Designing a minibinder against YkzI

The surface in question is a helical stretch of YkzI, a protein from Bacillaceae, where aliphatic side chains and a tyrosine lie among charged, mostly acidic residues. A 90-residue minibinder covers it with its first and fourth helices. All the structures and changes in binding described here are predicted, and none is measured.

Target sequence: MKQLMNTSLKKAGEKERTAVLRLEMDYELAVLFEAIEEKNERKMKECKQKLEKIRQELLRLKAL

Starting binder: MSLFKKKVKAKLILKSAEKALKALYKDVKEEVDSIAKEAIDKVEAAKTKKEIKKAMEDFLKKIDEAIKKEPDSGKLLKEAFKRGVKKIMQ

The predicted pose of the binder on its target:
Amino acid sequence: MKQLMNTSLKKAGEKERTAVLRLEMDYELAVLFEAIEEKNERKMKECKQKLEKIRQELLRLKAL
Amino acid sequence: MSLFKKKVKAKLILKSAEKALKALYKDVKEEVDSIAKEAIDKVEAAKTKKEIKKAMEDFLKKIDEAIKKEPDSGKLLKEAFKRGVKKIMQ
């Protein structure tokens, strides 16, 4: 998965960066729900870590 | 991943993209609504993952045409959408 704050994201306006992060968050939530159904603890942990990074970046952008 | 689960993820990404595009491009909000509804209907009717992929690609093409007001309009969001489609098709 690409870094959330790479150079390309920094050149986009804050509105577009917020939109990208929210789309990525929605995808990771869908993957997490699937992992829960499968009882895949490793994938659940990985998804939660990615979601926490996305949440922190959205808070920094004041988009939560 | 089952076809049903791919449809769930595809519809979620389409809804998320619709929401984002309407926030970014308010002057084409009705066009985005129509394009997203068509794509969601195609995903629901799909019988194969290839048909889901086609519906997602058609969505992106129509969105690109609808927001083509500046050379790089929505480039990062469109790239993020493409990455989501690729992950769904794996």

On binder helix 1, K5 and K9 form salt bridges with the target's E38 and E34, I13 rests against Y27, and S16 hydrogen-bonds to D26. On helix 4, the backbone of residues 75 to 77 hydrogen-bonds to the target's E16, while R83 pairs with E24. Each candidate is made from the baseline, the best design so far.

The first candidate combines K9G, A17I, L76I and K87P, and comes out far behind in the prediction. It has no reliable placement on the target, so its contacts are unknown. Glycine cannot keep the salt bridge to target E34, and both glycine and proline tend to destabilize helices, but no single replacement can be blamed.

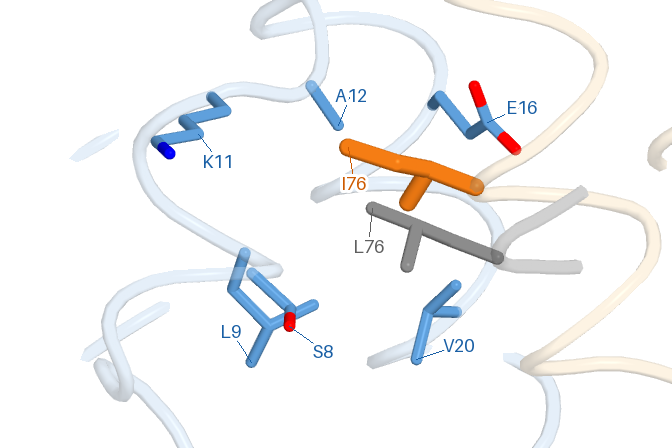
L76I laid onto the baseline's pose near target L9, A12 and E16, with the old side chain gray, the new one orange and target residues blue. The close-ups each come from a single predicted structure, whose polar contacts are dashed; the discussion ignores those that don't recur across predictions.

With K19R and K87R, predicted affinity increases. Binder K19 has no steady partner, whereas R19 forms a salt bridge with target D26. R87 keeps the lysine's contact with target Y27 and adds a bridge to E28, despite lying near the positive K50. Arginine's reach toward these acids plausibly helps, and both replacements enter the baseline.

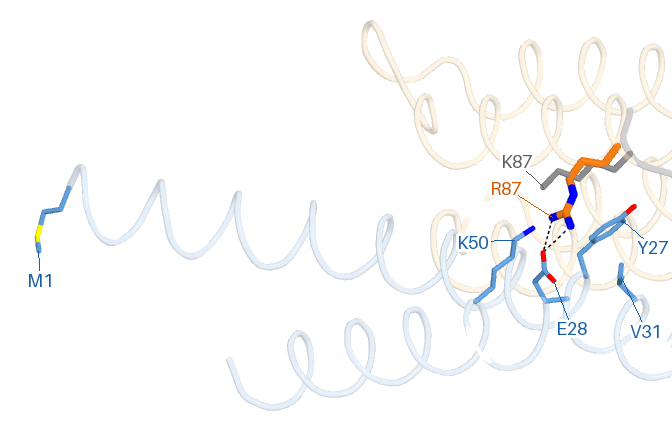
K87R with target Y27, E28 and K50.

G84L, on helix 4, is predicted to strengthen binding. The glycine only grazes target Y27, while leucine lies against both L23 and Y27. It probably fills a hydrophobic gap and may also steady the helix. L84 is carried forward.

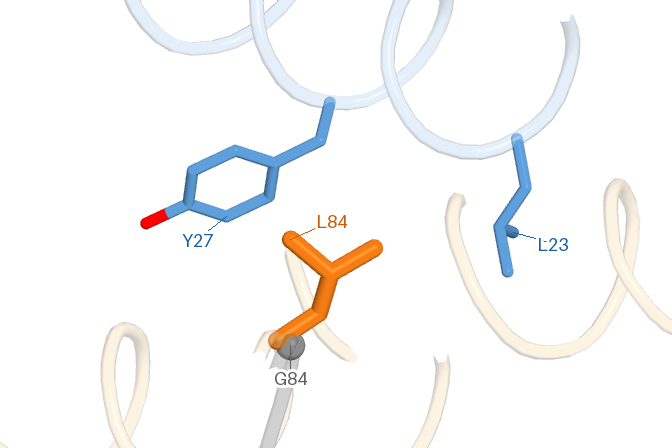
G84L with target L23 and Y27.

Pairing I13Y with A80I is predicted to be strongly deleterious. In the baseline, I13 touches target L23 and Y27, and A80 sits against V20. The candidate has no dependable bound arrangement, perhaps because one or both larger side chains crowd the interface.

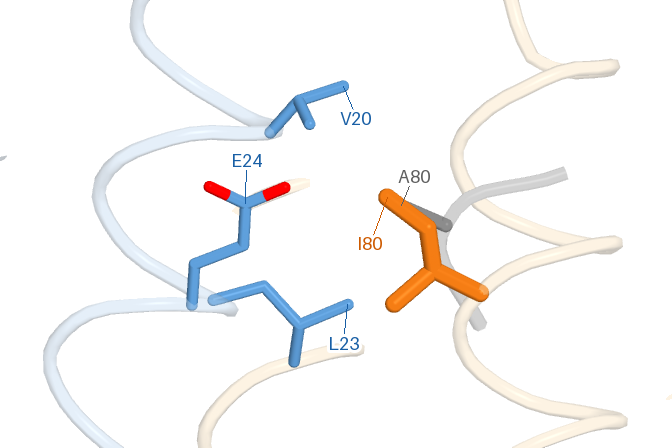
A80I with target V20, L23 and E24.

L76E is predicted to be neutral. The backbone hydrogen bond to target E16 stays, and the glutamate gains contact with V20 and a salt bridge to R17. It also brings negative charge close to E16, which may cancel the gain. The baseline is unchanged.

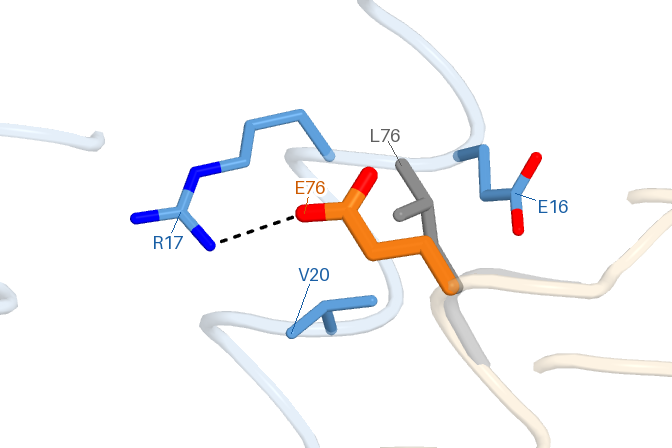
L76E with target E16, R17 and V20.

Predicted affinity decreases sharply with K9L, L12V, A23N and L84N. Position 9 loses its bridge to target E34, V12 meets target Y27, and N23 finds no steady partner. N84 still touches target Y27 but gives up L23. A polar amide in that hydrophobic spot is a plausible cost, though it is not tested alone.

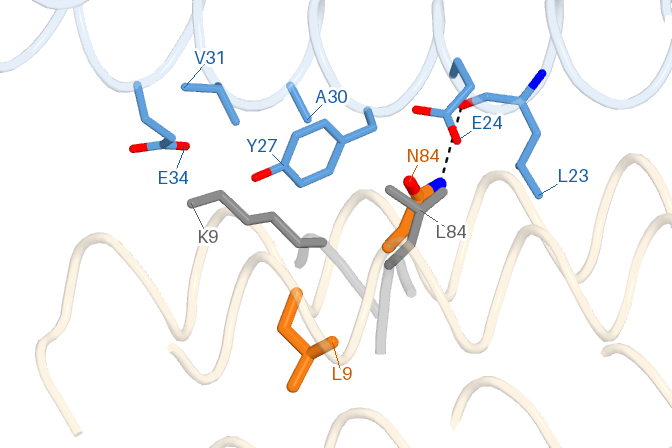
L84N and K9L with target L23, Y27, A30 and E34.

The candidate carrying M1I, K9Q, R83M and R87E falls far behind in the prediction. Position 1 stays at the fringe, and Q9 trades a salt bridge with target E34 for a hydrogen bond. M83 and E87 lose the bridges to target E24 and E28. Stripping positive charge from a face that meets so many acids is the likely problem.

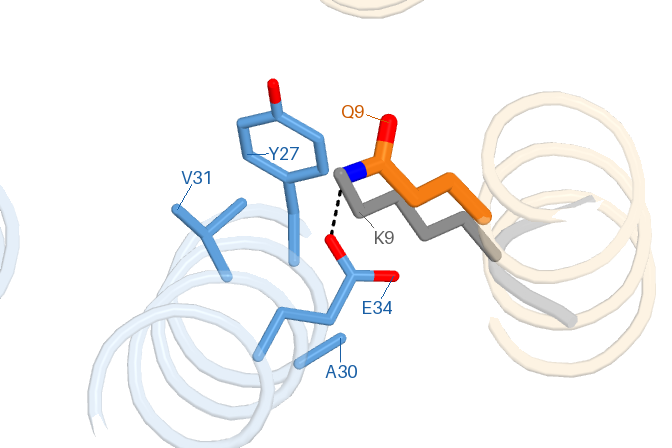
K9Q with target A30, V31 and E34.

A23F, on helix 1, is predicted to weaken binding greatly. The alanine only brushes target K15, and the phenylalanine variant cannot be placed with confidence. The contacts do not explain the loss.

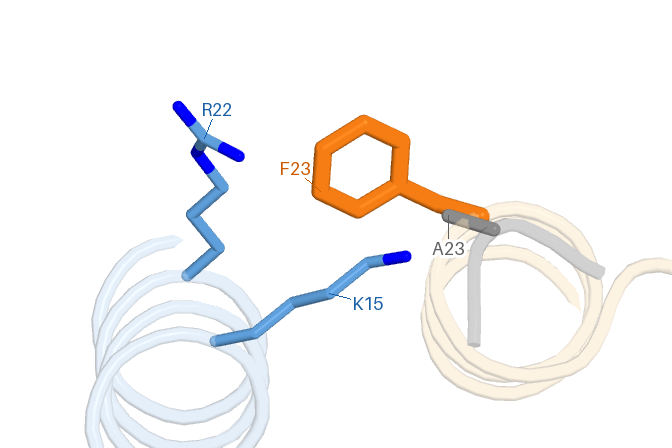
A23F laid onto the baseline's pose, with target K15 and R22.

Together, L24A and L77F bring a large decrease in predicted affinity. Binder L24 lies against target K15, E16 and A19, while alanine hardly reaches K15. F77 keeps the backbone bond to target E16 but shifts its packing from V20 to L23. Either the lost coverage or the bulkier ring could be responsible.

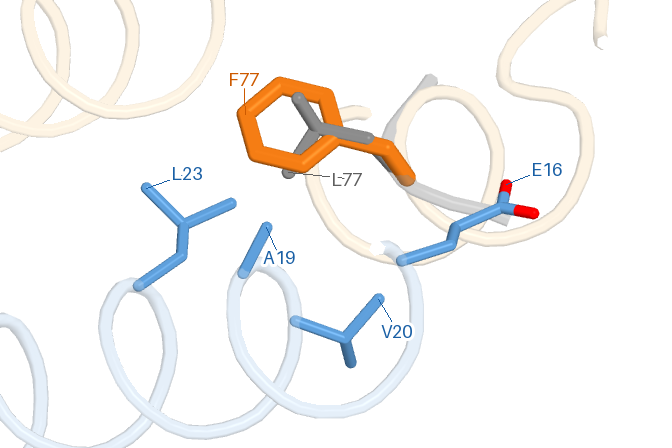
L77F with target E16, A19, V20 and L23.

The combination of K9R, L77E, F81I and R83L is predicted to be highly deleterious. No trustworthy complex emerges. L77E puts a charge where leucine covers target A19 and V20, and R83L removes the partner of target E24. Both are reasonable suspects, but their effects cannot be separated from the rest.

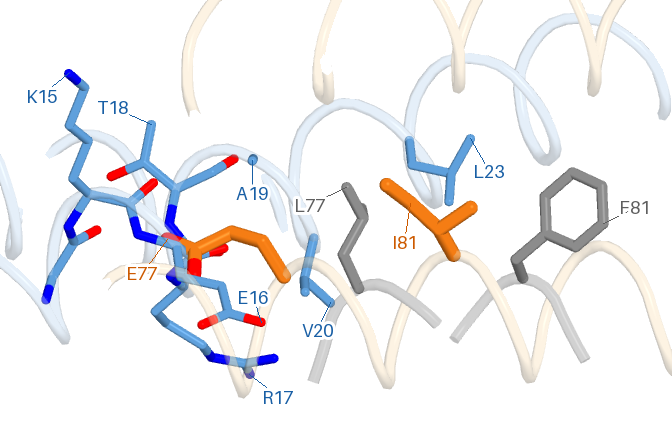
L77E and F81I laid onto the baseline's pose, with target E16, A19, V20 and L23.

L24F with K75R comes out behind in the prediction. R75 keeps the hydrogen bond to target E16, as expected for a bond made by the backbone. F24 retains target K15 and E16 but loses A19, which suggests that a flat ring fits here less well than branched leucine.

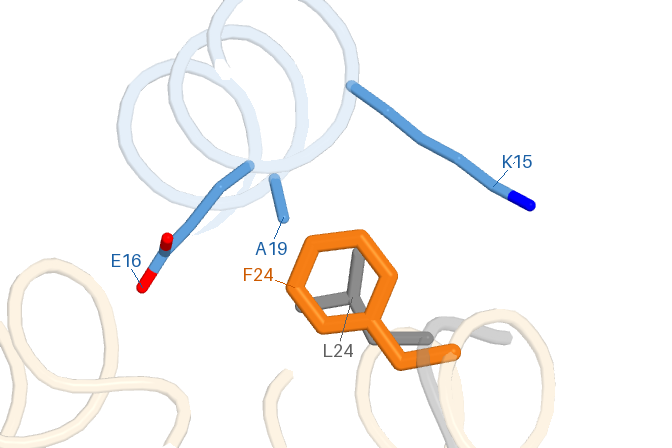
L24F with target K15, E16 and A19.

K9L alone leaves predicted affinity about the same. The salt bridge to target E34 gives way to hydrophobic contact with A30, apparently an even trade. The replacement is not kept, but it suggests that losing this bridge is not enough to explain the earlier drops.

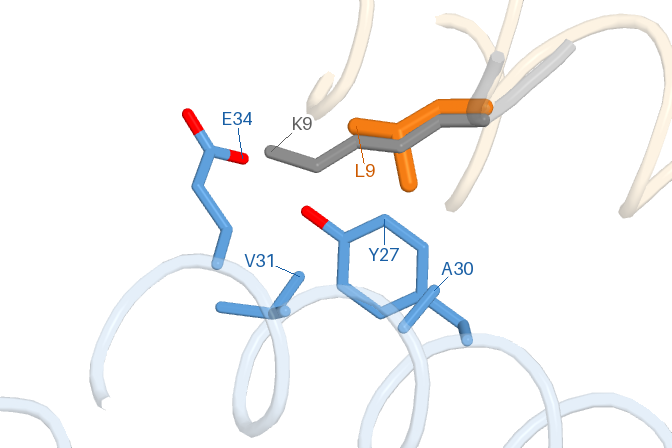
K9L with target A30, V31 and E34.

For I13V, the predicted effect is neutral. The shorter valine lets go of target L23 but holds Y27, and binder L12 picks up target D26. A slightly smaller hydrophobic residue seems adequate here, and the baseline stands.

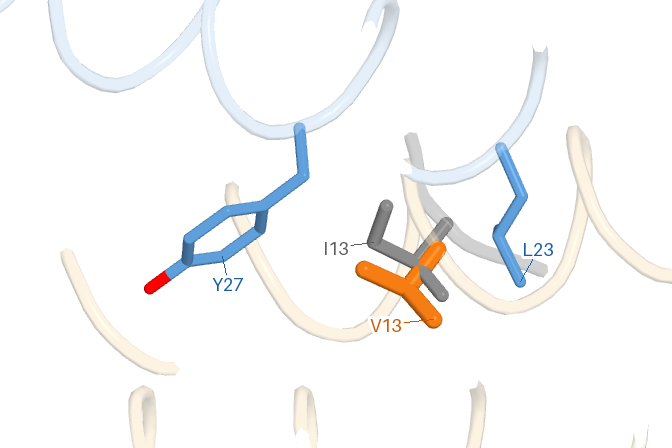
I13V with target L23 and Y27.

L77I comes out level with the baseline in the prediction and is not adopted. Isoleucine preserves the backbone bond to target E16 and the packing against A19 and V20, and also reaches L23. An added contact need not bring a gain.

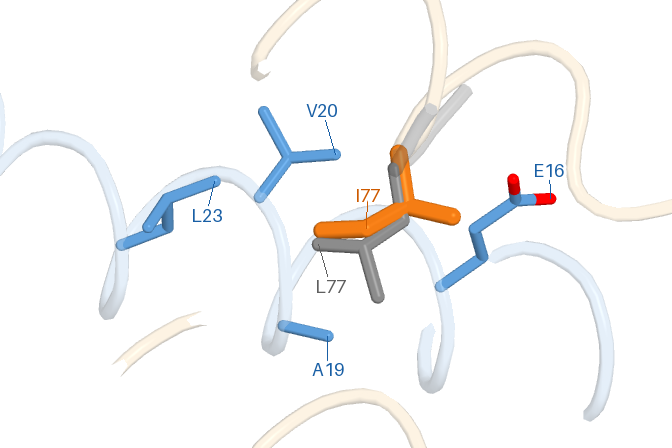
L77I with target E16, A19, V20 and L23.

With I13N, predicted affinity decreases steeply. The binder's position on the target becomes uncertain. Since valine is tolerated, the likely trouble is polarity more than size: an amide is a poor substitute for hydrocarbon against target L23 and Y27.

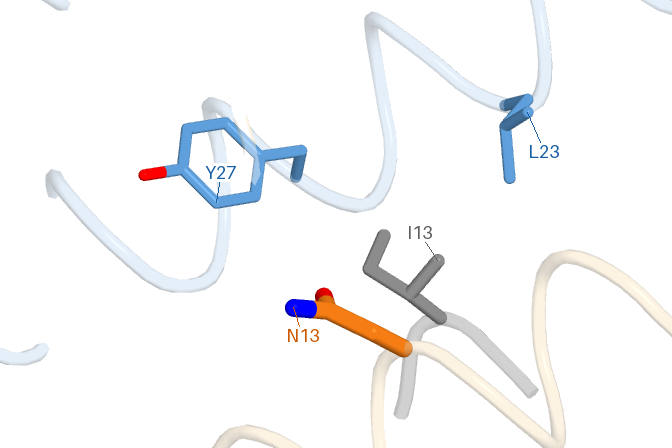
I13N laid onto the baseline's pose, with target L23 and Y27.

The candidate carrying K9L, L12V, A23F and L76E comes out ahead in the prediction. L9 covers target A30 and V31, and V12 settles against D26 and A30, which L12 only skims. F23 lies against target K15 and T18, with a backbone hydrogen bond to K15. E76 again bridges to target R17 while sitting near E16.

Alone, K9L and L76E are predicted to be neutral and A23F strongly deleterious, so these effects appear to depend on context. Elsewhere, binder S16 and A20 gain packing while I13, L77 and A80 lose some, hinting at a small shift that accommodates the ring. No one replacement can take the credit, and all four join the baseline.

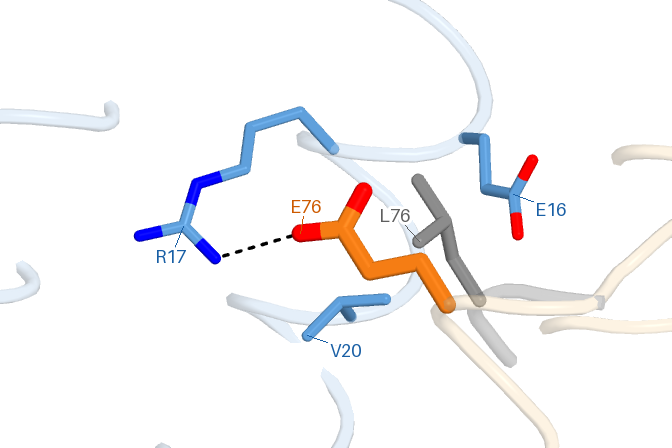
L76E in the combined candidate, with target E16, R17 and V20.

I13L makes little difference to predicted affinity. Leucine touches target L23 in place of Y27, and binder G74 gains a backbone bond to target E16. Another aliphatic residue seems to serve equally well, and I13 stays.

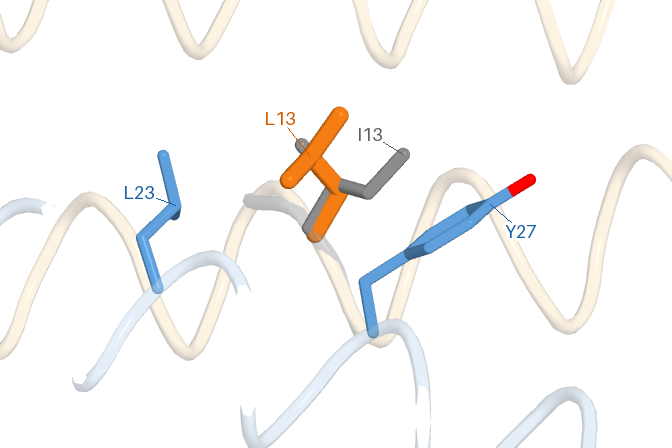
I13L with target L23 and Y27.

S16Y is predicted to weaken binding severely. Tyrosine still touches target L23 and D26, but the serine's hydrogen bond to D26 disappears. So do binder R19's bridge to D26 and the contacts of A20 and F23 with target A19 and T18, respectively. The large ring probably pushes this part of helix 1 out of place.

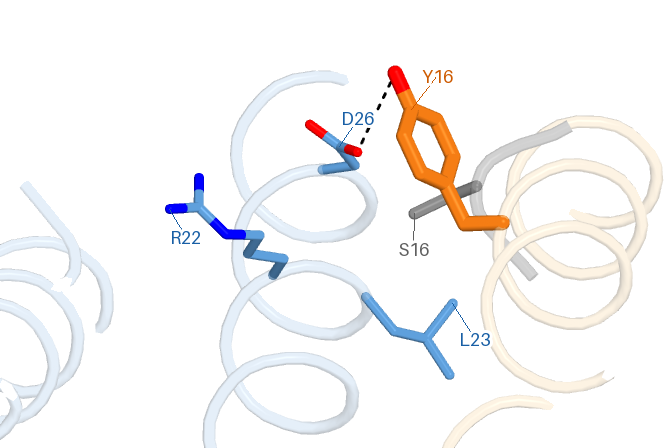
S16Y with target R22, L23 and D26.

The best design overall carries K9L, L12V, K19R, A23F, L76E, G84L and K87R, and comes out far ahead of the starting binder in the prediction.

Final binder: MSLFKKKVLAKVILKSAERALKFLYKDVKEEVDSIAKEAIDKVEAAKTKKEIKKAMEDFLKKIDEAIKKEPDSGKELKEAFKRLVKRIMQ

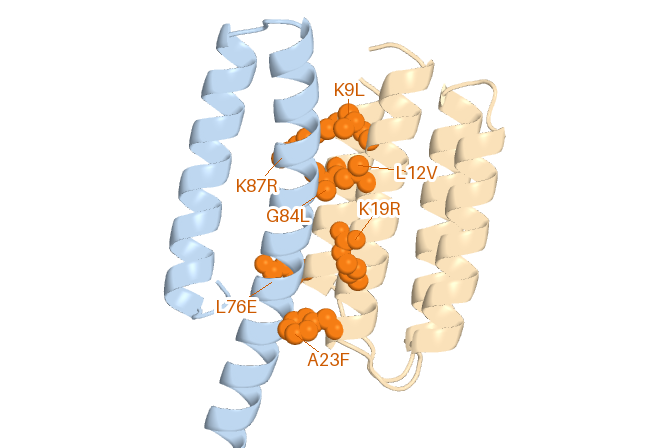
The final complex, with the target pale blue, the binder pale orange and the side chains that differ from the start as orange spheres.

Against this surface, the predictions favor a hydrophobic center made of moderately sized side chains. That means leucine at binder position 84 and isoleucine, valine or leucine at 13, facing target L23 and Y27. They also favor leucine or isoleucine at 77 over target V20, and leucine at 24 beside target K15 and A19.

Around that center, the favored design meets the target's acids with binder K5 at E38, R19 and the small S16 at D26, R83 at E24, R87 at E28, and the backbone of 75 to 77 at E16. Position 9 can be lysine or leucine, and F23 is favored only in the company of L9, V12 and E76. The predictions argue against asparagine at 13 and a bulky ring at 16. Less directly, since the evidence comes from combined replacements, they discourage polar residues at 77 and 84, extra bulk at 80, helix-breaking residues, and the loss of positive charge at 83 and 87.